Mutating a minibinder against a Nocardioides helix-turn-helix protein

The target, a helix-turn-helix domain-containing protein from Nocardioides (possibly one domain of it): MPADSFDPDVKEAARARLRARAEETRRKASPELTARQVAGLLGCPVSRVIDWAGSEALYAFASEEGLRFPEWQFPDGQRVPYLDLVLPSFGAATRHPYTVEGFLADVPHEELDDLTAVQWLIRGGHPEPVVQLAMSVARGF

The starting binder, a three-helix protein of 64 residues: SPLYYFLKQVVKNAKSIEAGKELIASKLLELEDEFGEPSKEEIKSIEKQVENALKELEEKLAAQ

In silico complex, binder last:
């Protein structure tokens, strides 16, 4: 039936299936920790990890199986400092784990002496340049 | 732009061209939901960025 290309219910179901497949593909490609695993890594109670997620001192996203914590924020078993200042600057973009990781962990920035934000912060760099750069991520396409 | 950083992750992580295209299509739908229909200039920029990312991914996968 050719009607399914302009039937809104069929289109929405197809979009939902695409999102679900893309989400699964992303999860398989990017290592993520549970709150319990983070607690073990950091040597702290799980309740502390949950508190840090709630205050954006750690980045977490929801999955069907609970909160997931991408590994980029734990270089050498240490938390990246100042995430509670940086993450709010993304605005709605924090809903997109690939975008957050791409910005913070993969792309070096000239403003950060050609370091990624994670490298800059873990080495004692000041969070304000990272905050300013992150604000640009929340703008449009 | 959020697309630029997302595409870096796609090139890094996708195991096939088909997986990469799937991730990109889903992301573009999300961005349209958030920001509305892109302008003609934005469409041209999006198409260029996506084309470059898929080329990089293809080259990376061919080298493995």
């Amino acid at each position: 039936m050719p009607a399914d290309s302009f039937d809104p219910d069929v289109k929405e179901a197809a979009r939902a299936r695409l999102r679900a497949r893309a989400e699964e593909t992303r999860r398989k490609a990017s290592p993520e920790l549970t709150a319990r695993q983070v607690a073990g890594l950091l040597g702290c109670p799980v309740s502390r990890v949950i508190d840090w997620a709630g205050s954006e001192a750690l980045y977490a996203f929801a999955s069907e199986e609970g909160l997931r914590f991408p590994e980029w924020q734990f270089p050498d078993g240490q938390r990246v400092p100042y995430l509670d200042l940086v993450l709010p600057s993304f605005g709605a973009a924090t809903r997109h784990p690939y975008t957050v990781e791409g910005f913070l962990a993969d792309v070096p920035h000239e403003e950060l002496d050609d370091l990624t934000a994670v490298q800059w912060l873990i080495r004692g760099g000041h969070p304000e340049p990272v905050v300013q750069l992150a604000m640009s991520v929340a703008r449009g396409f | 732009s959020p697309l630029y950083y997302f595409l870096k992750q796609v090139v890094k992580n996708a195991k096939s061209i088909e997986a990469g295209k799937e991730l990109i299509a889903s992301k573009l739908l999300e961005l349209e939901d958030e920001f509305g229909e892109p302008s003609k200039e934005e469409i041209k920029s999006i198409e260029k960025q996506v084309e470059n990312a898929l080329k990089e991914l293809e080259e990376k996968l061919a080298a493995q």

The binder's first helix lay against the target from Tyr98 to His109. Its second ran along an arginine-rich target helix, from Arg15 to Arg26, and residues from all three gathered around the target's C-terminal Phe141. Every structure here, and every gain, loss or lack of change, is a computed estimate rather than a measurement. Each design was made from the running best, initially the starting binder, and compared with it.

Design 1. Pro2→Ser/Phe35→Gln changed residues in the first and second helices that both touched the target's Gly140 and Phe141, with Pro2 also reaching Val137. Once these mutations were made, the binder was predicted to grip far more loosely. It could not be placed reliably on the target. Polar side chains probably covered this nonpolar patch poorly, though either mutation could have been responsible.

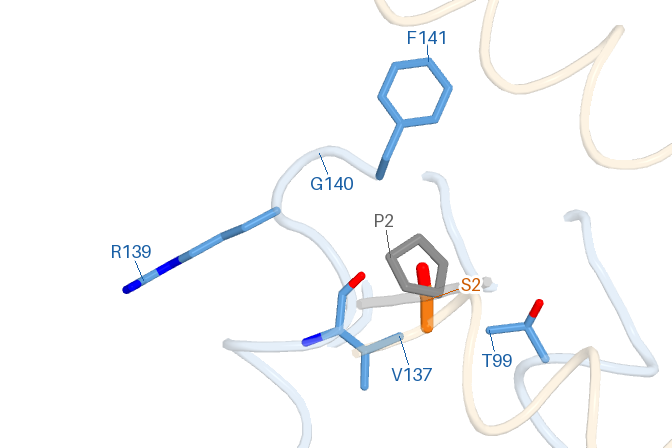
Pro2→Ser overlaid on the earlier pose near target Val137, Gly140 and Phe141, with the old side chain gray, the new one orange and target residues blue. Only one of the repeated predictions is pictured each time, with dashes for its possible hydrogen bonds; some don't hold up in repeat predictions, and the text doesn't count them.

Design 2. Leu23→Met/Glu32→Arg altered the second helix, where Leu23 rested against target Ala22, Thr25 and Arg26, and Glu32 only grazed target Phe141. Upon these mutations, the modelled complex formed less readily. Its geometry was uncertain, but flexible methionine may have fitted less snugly, or the charge reversal may have been unwelcome near an arginine-rich surface.

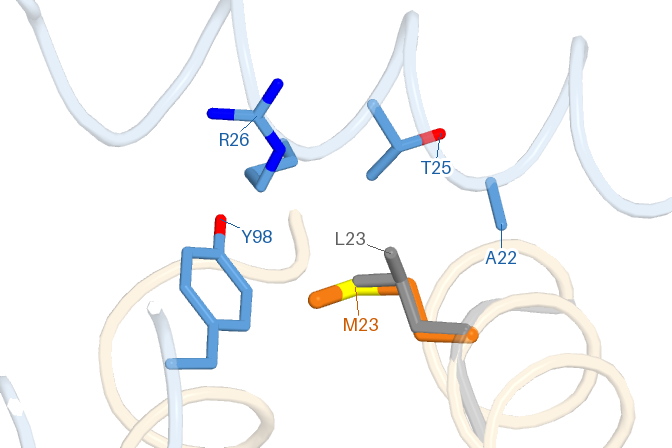
Leu23→Met with target Ala22, Thr25, Arg26 and Tyr98.

Design 3. Ile46→Asp replaced a third-helix residue that leaned on target Phe141. In this variant, predicted binding was much weaker than in the running best. No dependable arrangement emerged. A charged carboxylate is a poor partner for a phenyl ring, and it may also have unsettled the binder's helix.

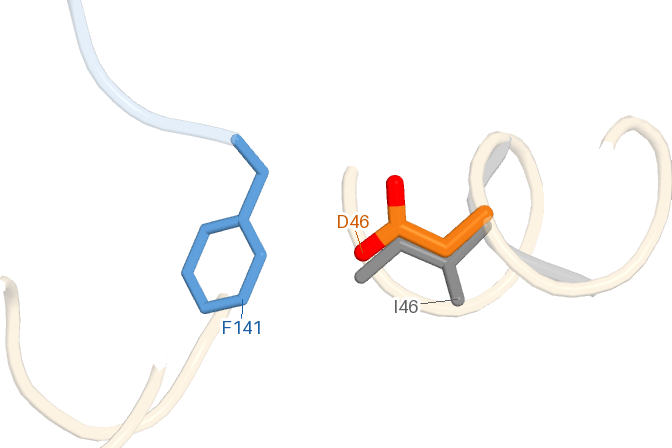
Ile46→Asp overlaid on the earlier pose beside target Phe141.

Design 4. Leu29→Ala/Phe35→Met changed two second-helix residues, the first touching target Arg15 and the second target Gly140 and Phe141. With both in place, the expected grip was far looser, and the binder's position was unresolved. Alanine offers less surface and methionine lacks a flat ring, so lost packing at either site was plausible.

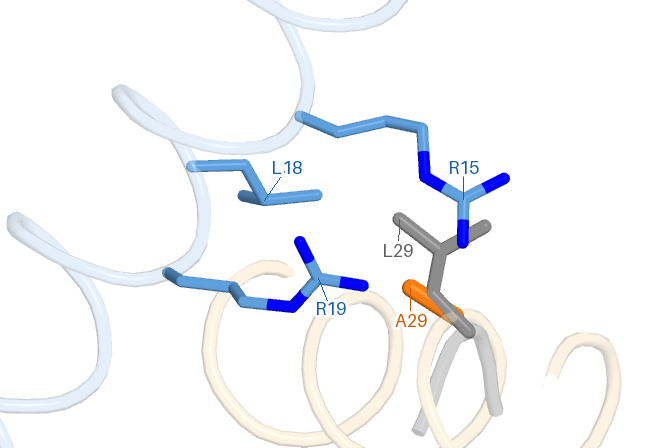
Leu29→Ala overlaid on the earlier pose near target Arg15, Leu18 and Arg19.

Design 5. Tyr4→Glu exchanged a first-helix aromatic residue that lay against target Val107. The complex was predicted to form much less readily, with no trustworthy structure. Glutamate probably gave the valine little nonpolar cover, and it may have been repelled by the neighboring target Asp106.

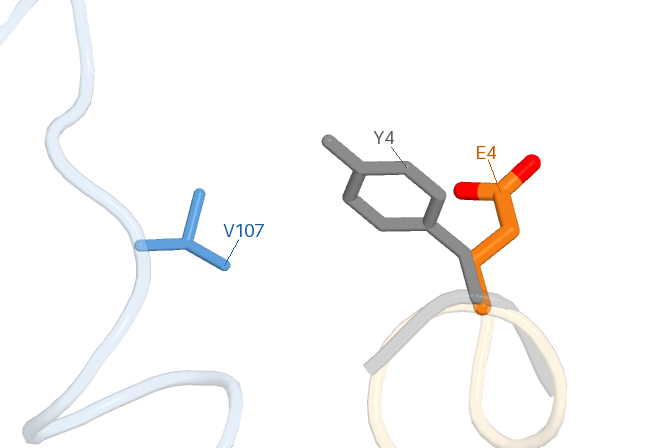
Tyr4→Glu overlaid on the earlier pose beside target Val107.

Design 6. Tyr5→Arg replaced a first-helix ring nestled among target Thr99, Gly102, Phe103, Val107, His109 and Val137. The variant's computed binding was far weaker, and its placement was doubtful. This largely nonpolar pocket probably could not compensate for burying a charge in place of a ring.

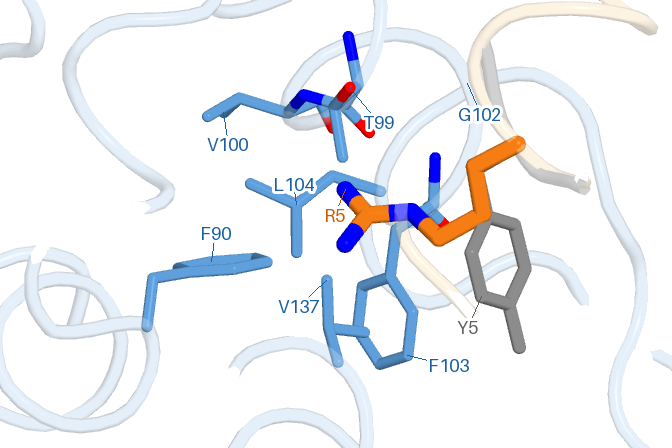
Tyr5→Arg overlaid on the earlier pose among target Thr99, Gly102, Phe103 and Val137.

Design 7. Glu22→Asp/Leu23→Val shortened two neighbors in the second helix. Glu22 had formed a salt bridge with target Arg21 and a hydrogen bond with Thr25, while Leu23 covered target Ala22, Thr25 and Arg26. Once shortened, they gave a looser predicted grip and no clear binding geometry. The new side chains may have fallen short of their partners, and both are also less suited to a helix.

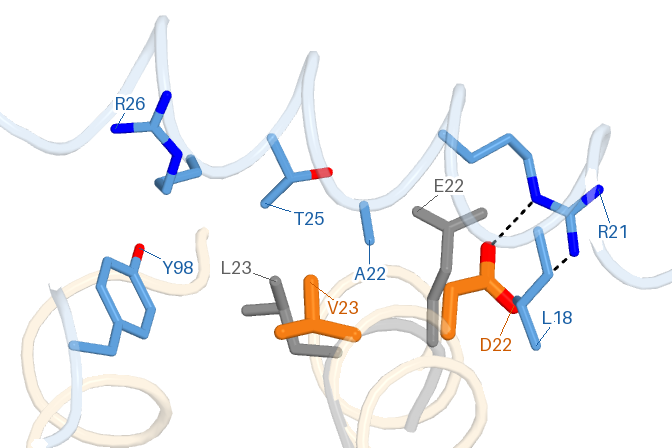
Glu22→Asp/Leu23→Val with target Arg21, Ala22, Thr25 and Arg26.

Design 8. Asn13→Val changed a first-helix residue beside target Tyr98. Upon this mutation, the modelled complex formed far less readily and could not be pinned down. Valine branches close to the backbone and its side chain cannot hydrogen-bond, so its shape or its lack of polarity may have been at fault.

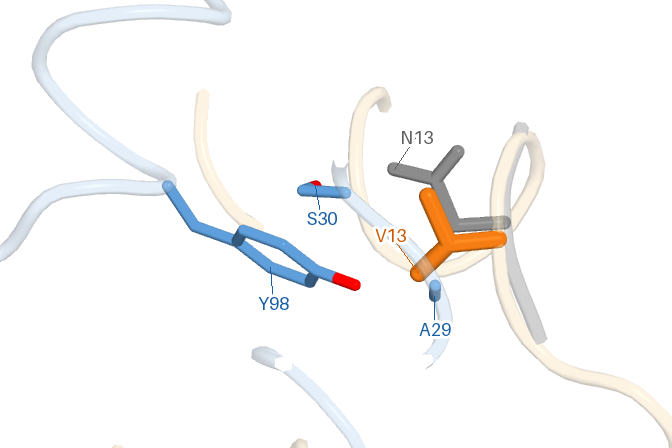
Asn13→Val overlaid on the earlier pose near target Ala29, Ser30 and Tyr98.

Design 9. Tyr5→Arg/Glu42→Ile combined the mutation in the target's Phe103 pocket with one at a third-helix residue that just brushed target Phe141. Predicted binding was much weaker, without a reliable structure. Tyr5→Arg alone had done similar damage, so isoleucine provided no evident rescue, and its own effect remained unknown.

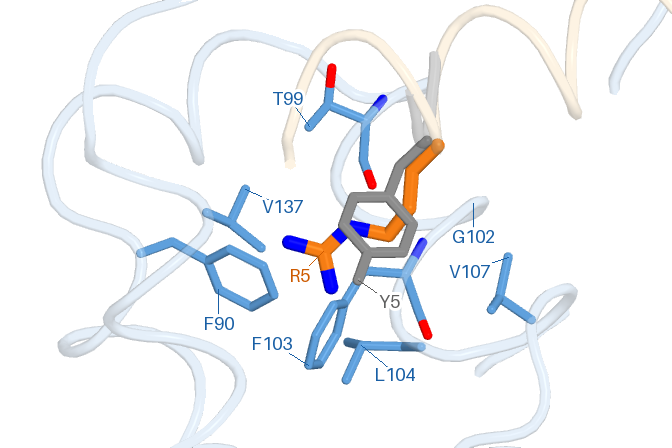
Tyr5→Arg overlaid on the earlier pose near target Thr99, Phe103, Val107 and Val137.

Design 10. Ser26→Arg/Leu29→Phe enlarged second-helix residues that touched target Leu18 and Arg15, respectively. The binder was then expected to grip far more loosely, and its orientation was uncertain. The added bulk may have crowded the facing helix, and the new arginine may have been repelled by the target's own.

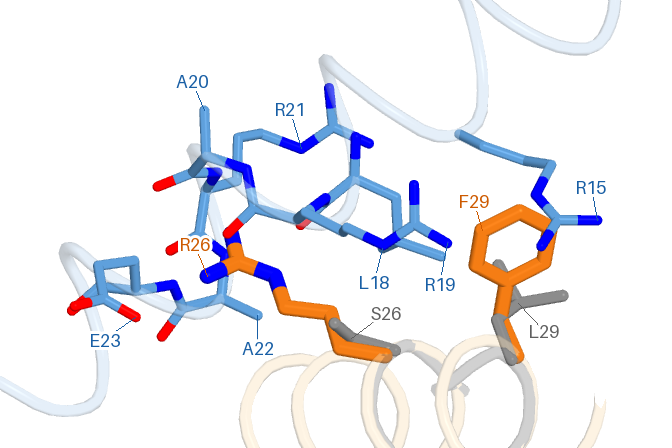
Ser26→Arg/Leu29→Phe overlaid on the earlier pose near target Arg15, Leu18, Arg19 and Ala22.

Design 11. Glu22→Ile/Leu23→His returned to the pair facing target Arg21, Ala22, Thr25 and Arg26. The complex was computed to form much less readily, and no convincing arrangement was found. Isoleucine could supply neither the salt bridge nor the hydrogen bond of Glu22, while histidine may have suited the leucine's niche poorly.

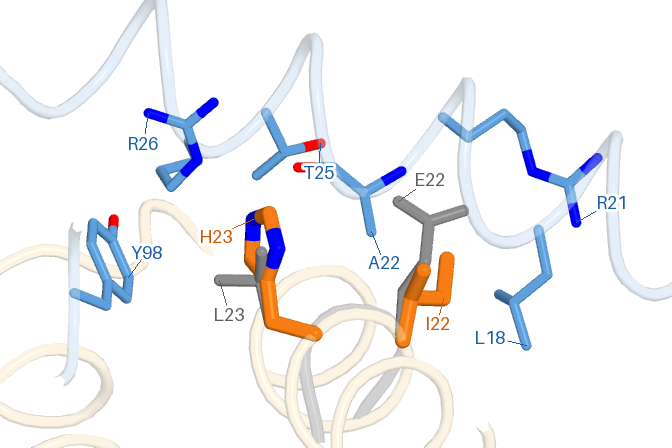
Glu22→Ile/Leu23→His overlaid on the earlier pose near target Arg21, Ala22, Thr25 and Arg26.

Design 12. Glu32→Phe/Phe35→Ser added a ring at a position on the fringe of target Phe141 and removed the one against target Gly140 and Phe141. In this variant, predicted binding was far weaker and the placement unreliable. The new ring apparently could not stand in for the old, although Phe35 was never mutated alone.

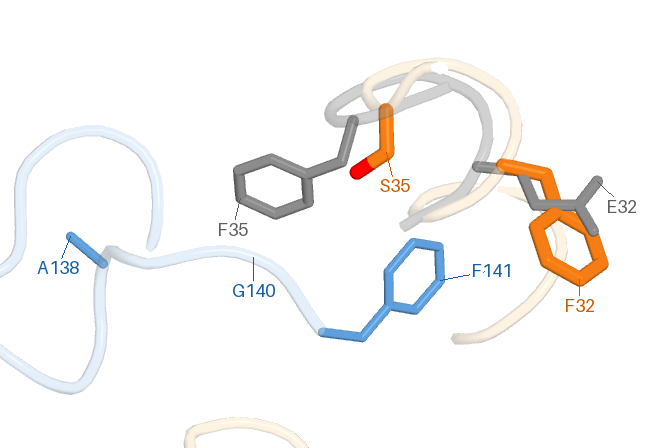
Glu32→Phe/Phe35→Ser overlaid on the earlier pose near target Ala138, Gly140 and Phe141.

Design 13. Phe6→Tyr added a hydroxyl to a first-helix ring resting on target Tyr98. Once it was added, the predicted grip was far looser, with no well-defined complex. The hydroxyl may have lacked room or a hydrogen-bonding partner, but the known contacts did not explain so large an effect.

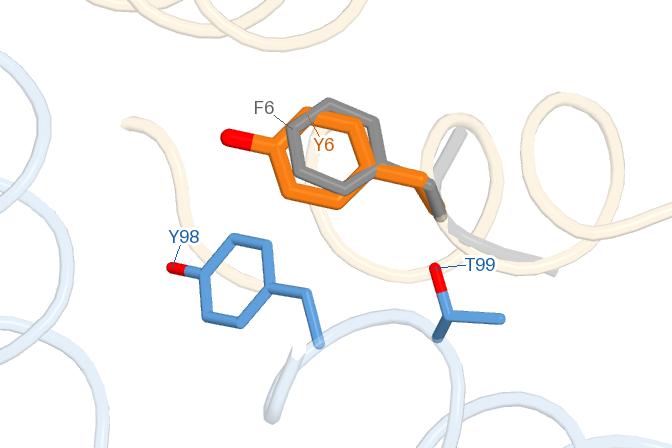
Phe6→Tyr overlaid on the earlier pose beside target Tyr98 and Thr99.

Design 14. Asn13→His revisited the first-helix position beside target Tyr98. Upon this mutation, the modelled complex formed more readily, and the design became the running best. His13 kept the Tyr98 contact and added a hydrogen bond to target Glu101. Elsewhere, the binder's Pro2 reached target Thr94, its Phe6 met target His96, and its Lys27 bonded to the backbone of target Ala93, while its Glu30 lost a hydrogen bond to His96. A flat, polar ring could serve both Tyr98 and Glu101, which probably explained why histidine fared better than asparagine or valine.

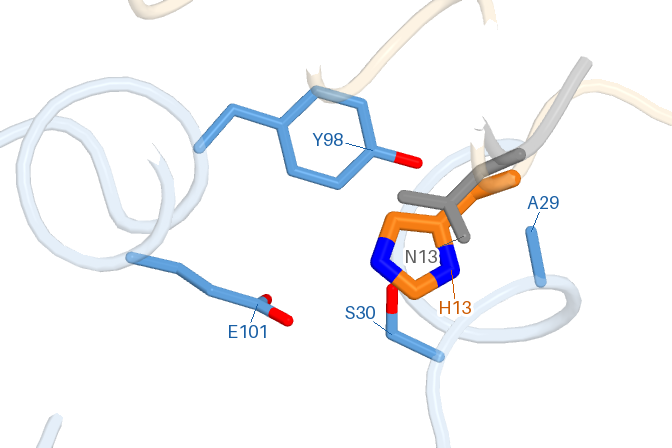
Asn13→His with target Ala29, Ser30, Tyr98 and Glu101.

Design 15. Lys27→Phe replaced a second-helix residue that hydrogen-bonded to target Thr99 and the backbone of target Ala93. Predicted binding was much stronger, and this mutation joined His13 in the running best. Phe27 gave up those bonds and settled against target His96. The binder's Glu34 gained a hydrogen bond to the backbone of target Ala92, while its Phe35 and Glu42 gained contacts with target Thr94 and Phe141, respectively. A ring probably fitted this loop better than a flexible, charged lysine, which is costly to strip of water.

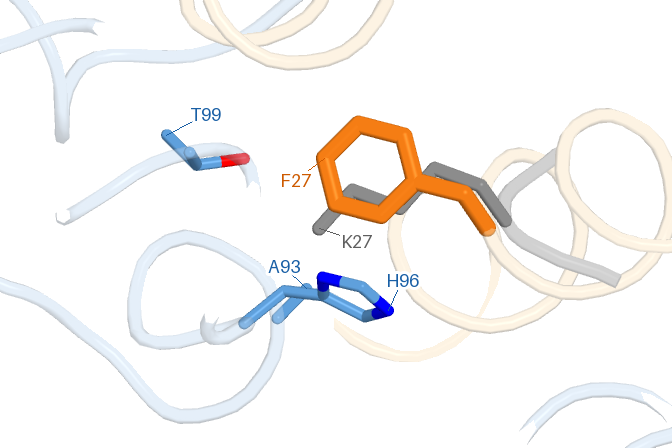
Lys27→Phe with target Ala93, His96 and Thr99.

Design 16. Tyr5→Gln/Gln9→Asn changed the occupant of the target's Phe103 pocket and a first-helix neighbor that touched target Tyr98, Glu101 and Gly102 and hydrogen-bonded to Asp106. With these mutations, the binder was predicted to grip far more loosely. It shifted, leaving Gln5 against target Gly140 and Asn9 bonded to the backbone of target Ser136 and Val137. The binder's Pro2, Tyr4 and Glu42 lost their contacts with target Val137, Val107 and Phe141, respectively. Losing the Tyr5 anchor was a likely cause, as with arginine, though Asn9 may have contributed.

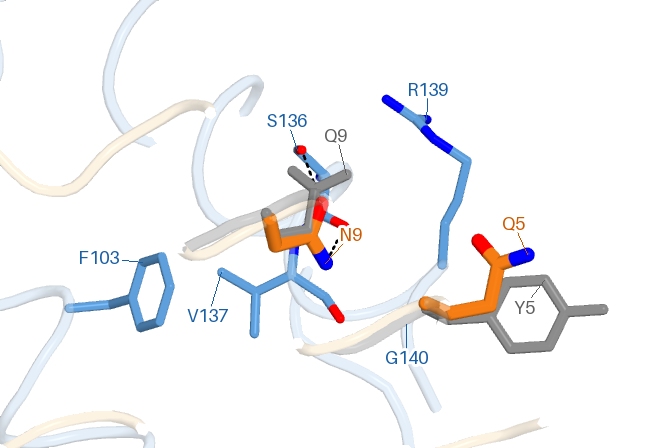
Tyr5→Gln/Gln9→Asn, with the old binder overlaid on the new pose, near target Phe103, Ser136, Val137 and Gly140.

Design 17. Leu23→Gln/Ile46→Tyr replaced the aliphatic residues facing target Ala22, Thr25 and Arg26 and target Phe141, respectively. The modelled complex formed far less readily. Gln23 no longer reached Arg26, while Tyr46 still touched Phe141. Some contacts appeared elsewhere, but the binder's Pro2 and Phe6 left target Thr94 and His96, and its Lys12 lost a salt bridge to target Glu101. Polarity at position 23 or bulk at 46 may have disturbed the seating.

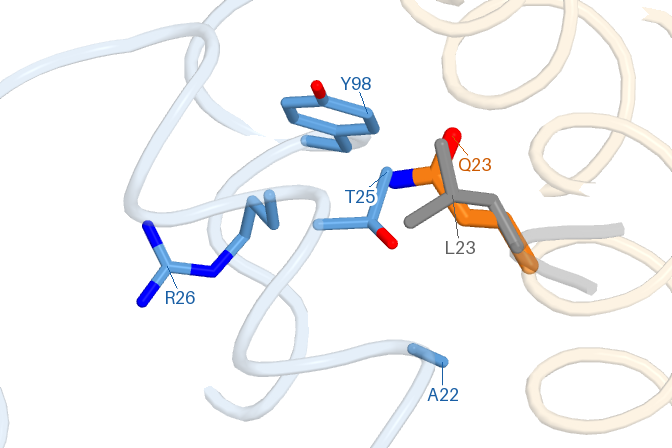
Leu23→Gln with target Ala22, Thr25, Arg26 and Tyr98.

Design 18. Lys8→Arg/Gln9→Gly altered the first helix, where Lys8 had no lasting target contact and Gln9 touched target Tyr98, Glu101 and Gly102 and bonded to Asp106. In this variant, computed binding was stronger, and both mutations were carried forward. Arg8 only skimmed target Val107, and Gly9 made only faint contact with Tyr98. The contacts did not explain the gain. Glycine may have relieved crowding, but neither mutation was tested alone.

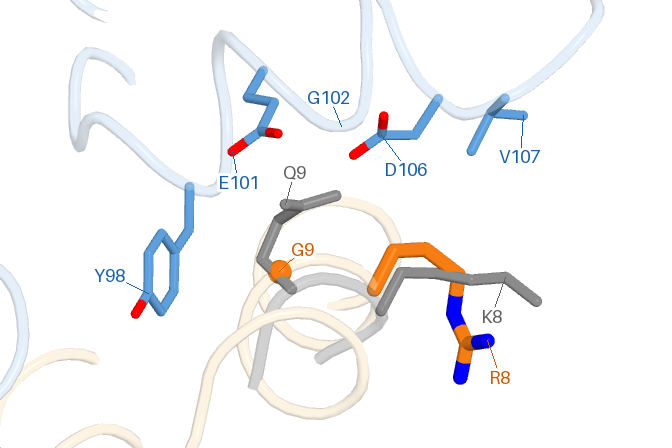
Lys8→Arg/Gln9→Gly with target Tyr98, Glu101, Gly102, Asp106 and Val107.

Design 19. Lys15→Arg changed a residue in the loop after the first helix that touched target Ala29. Once it was made, the binder was predicted to grip about as tightly as the running best, which was retained. Arginine kept the same contact, suggesting that either long, basic side chain would serve.

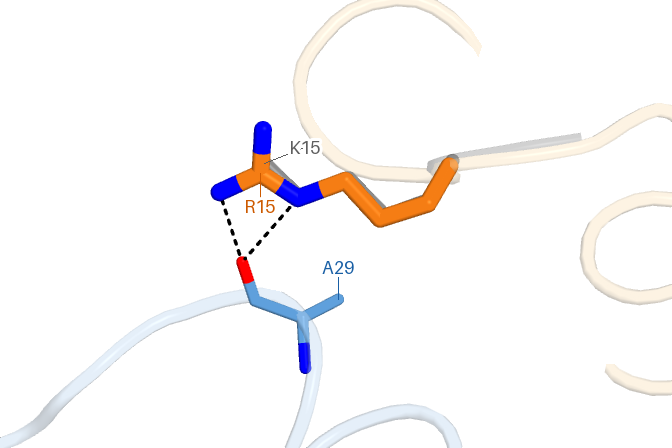
Lys15→Arg beside target Ala29.

The best overall was design 18, carrying Lys8→Arg/Gln9→Gly/Asn13→His/Lys27→Phe. Its interface was modelled with confidence, and its predicted binding was far stronger than the starting binder's.

Its sequence: SPLYYFLRGVVKHAKSIEAGKELIASFLLELEDEFGEPSKEEIKSIEKQVENALKELEEKLAAQ

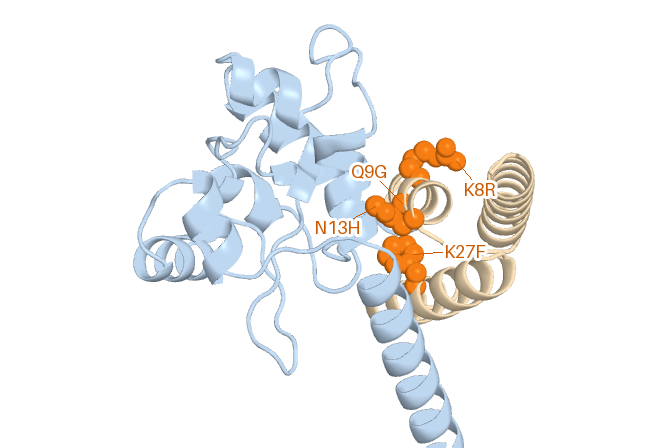
The whole final complex, with the target pale blue, the binder pale orange and side chains that differ from the start shown as orange spheres.

For this target, the predictions favored aromatic residues along the first helix: Tyr5 in the pocket around target Phe103, Tyr4 against target Val107, and Phe6 against target His96 and Tyr98. They also favored a polar ring at position 13, able to touch target Tyr98 while bonding to Glu101, and phenylalanine over lysine at 27, against target His96. Gln9 proved dispensable, at least when glycine came with Arg8, and position 15 accepted lysine or arginine.

Around the target's C-terminus, the models supported keeping nonpolar Pro2, Phe35 and Ile46. Along its arginine-rich helix, they supported Leu23 and Leu29, with acidic Glu22, Glu30 and Asp33 forming salt bridges. Among these, only Ile46 was tested alone, and Glu30 and Asp33 were never mutated. The clearest things to avoid, by these predictions, were glutamate at 4, arginine at 5, aspartate at 46, valine at 13 and even an added hydroxyl at 6.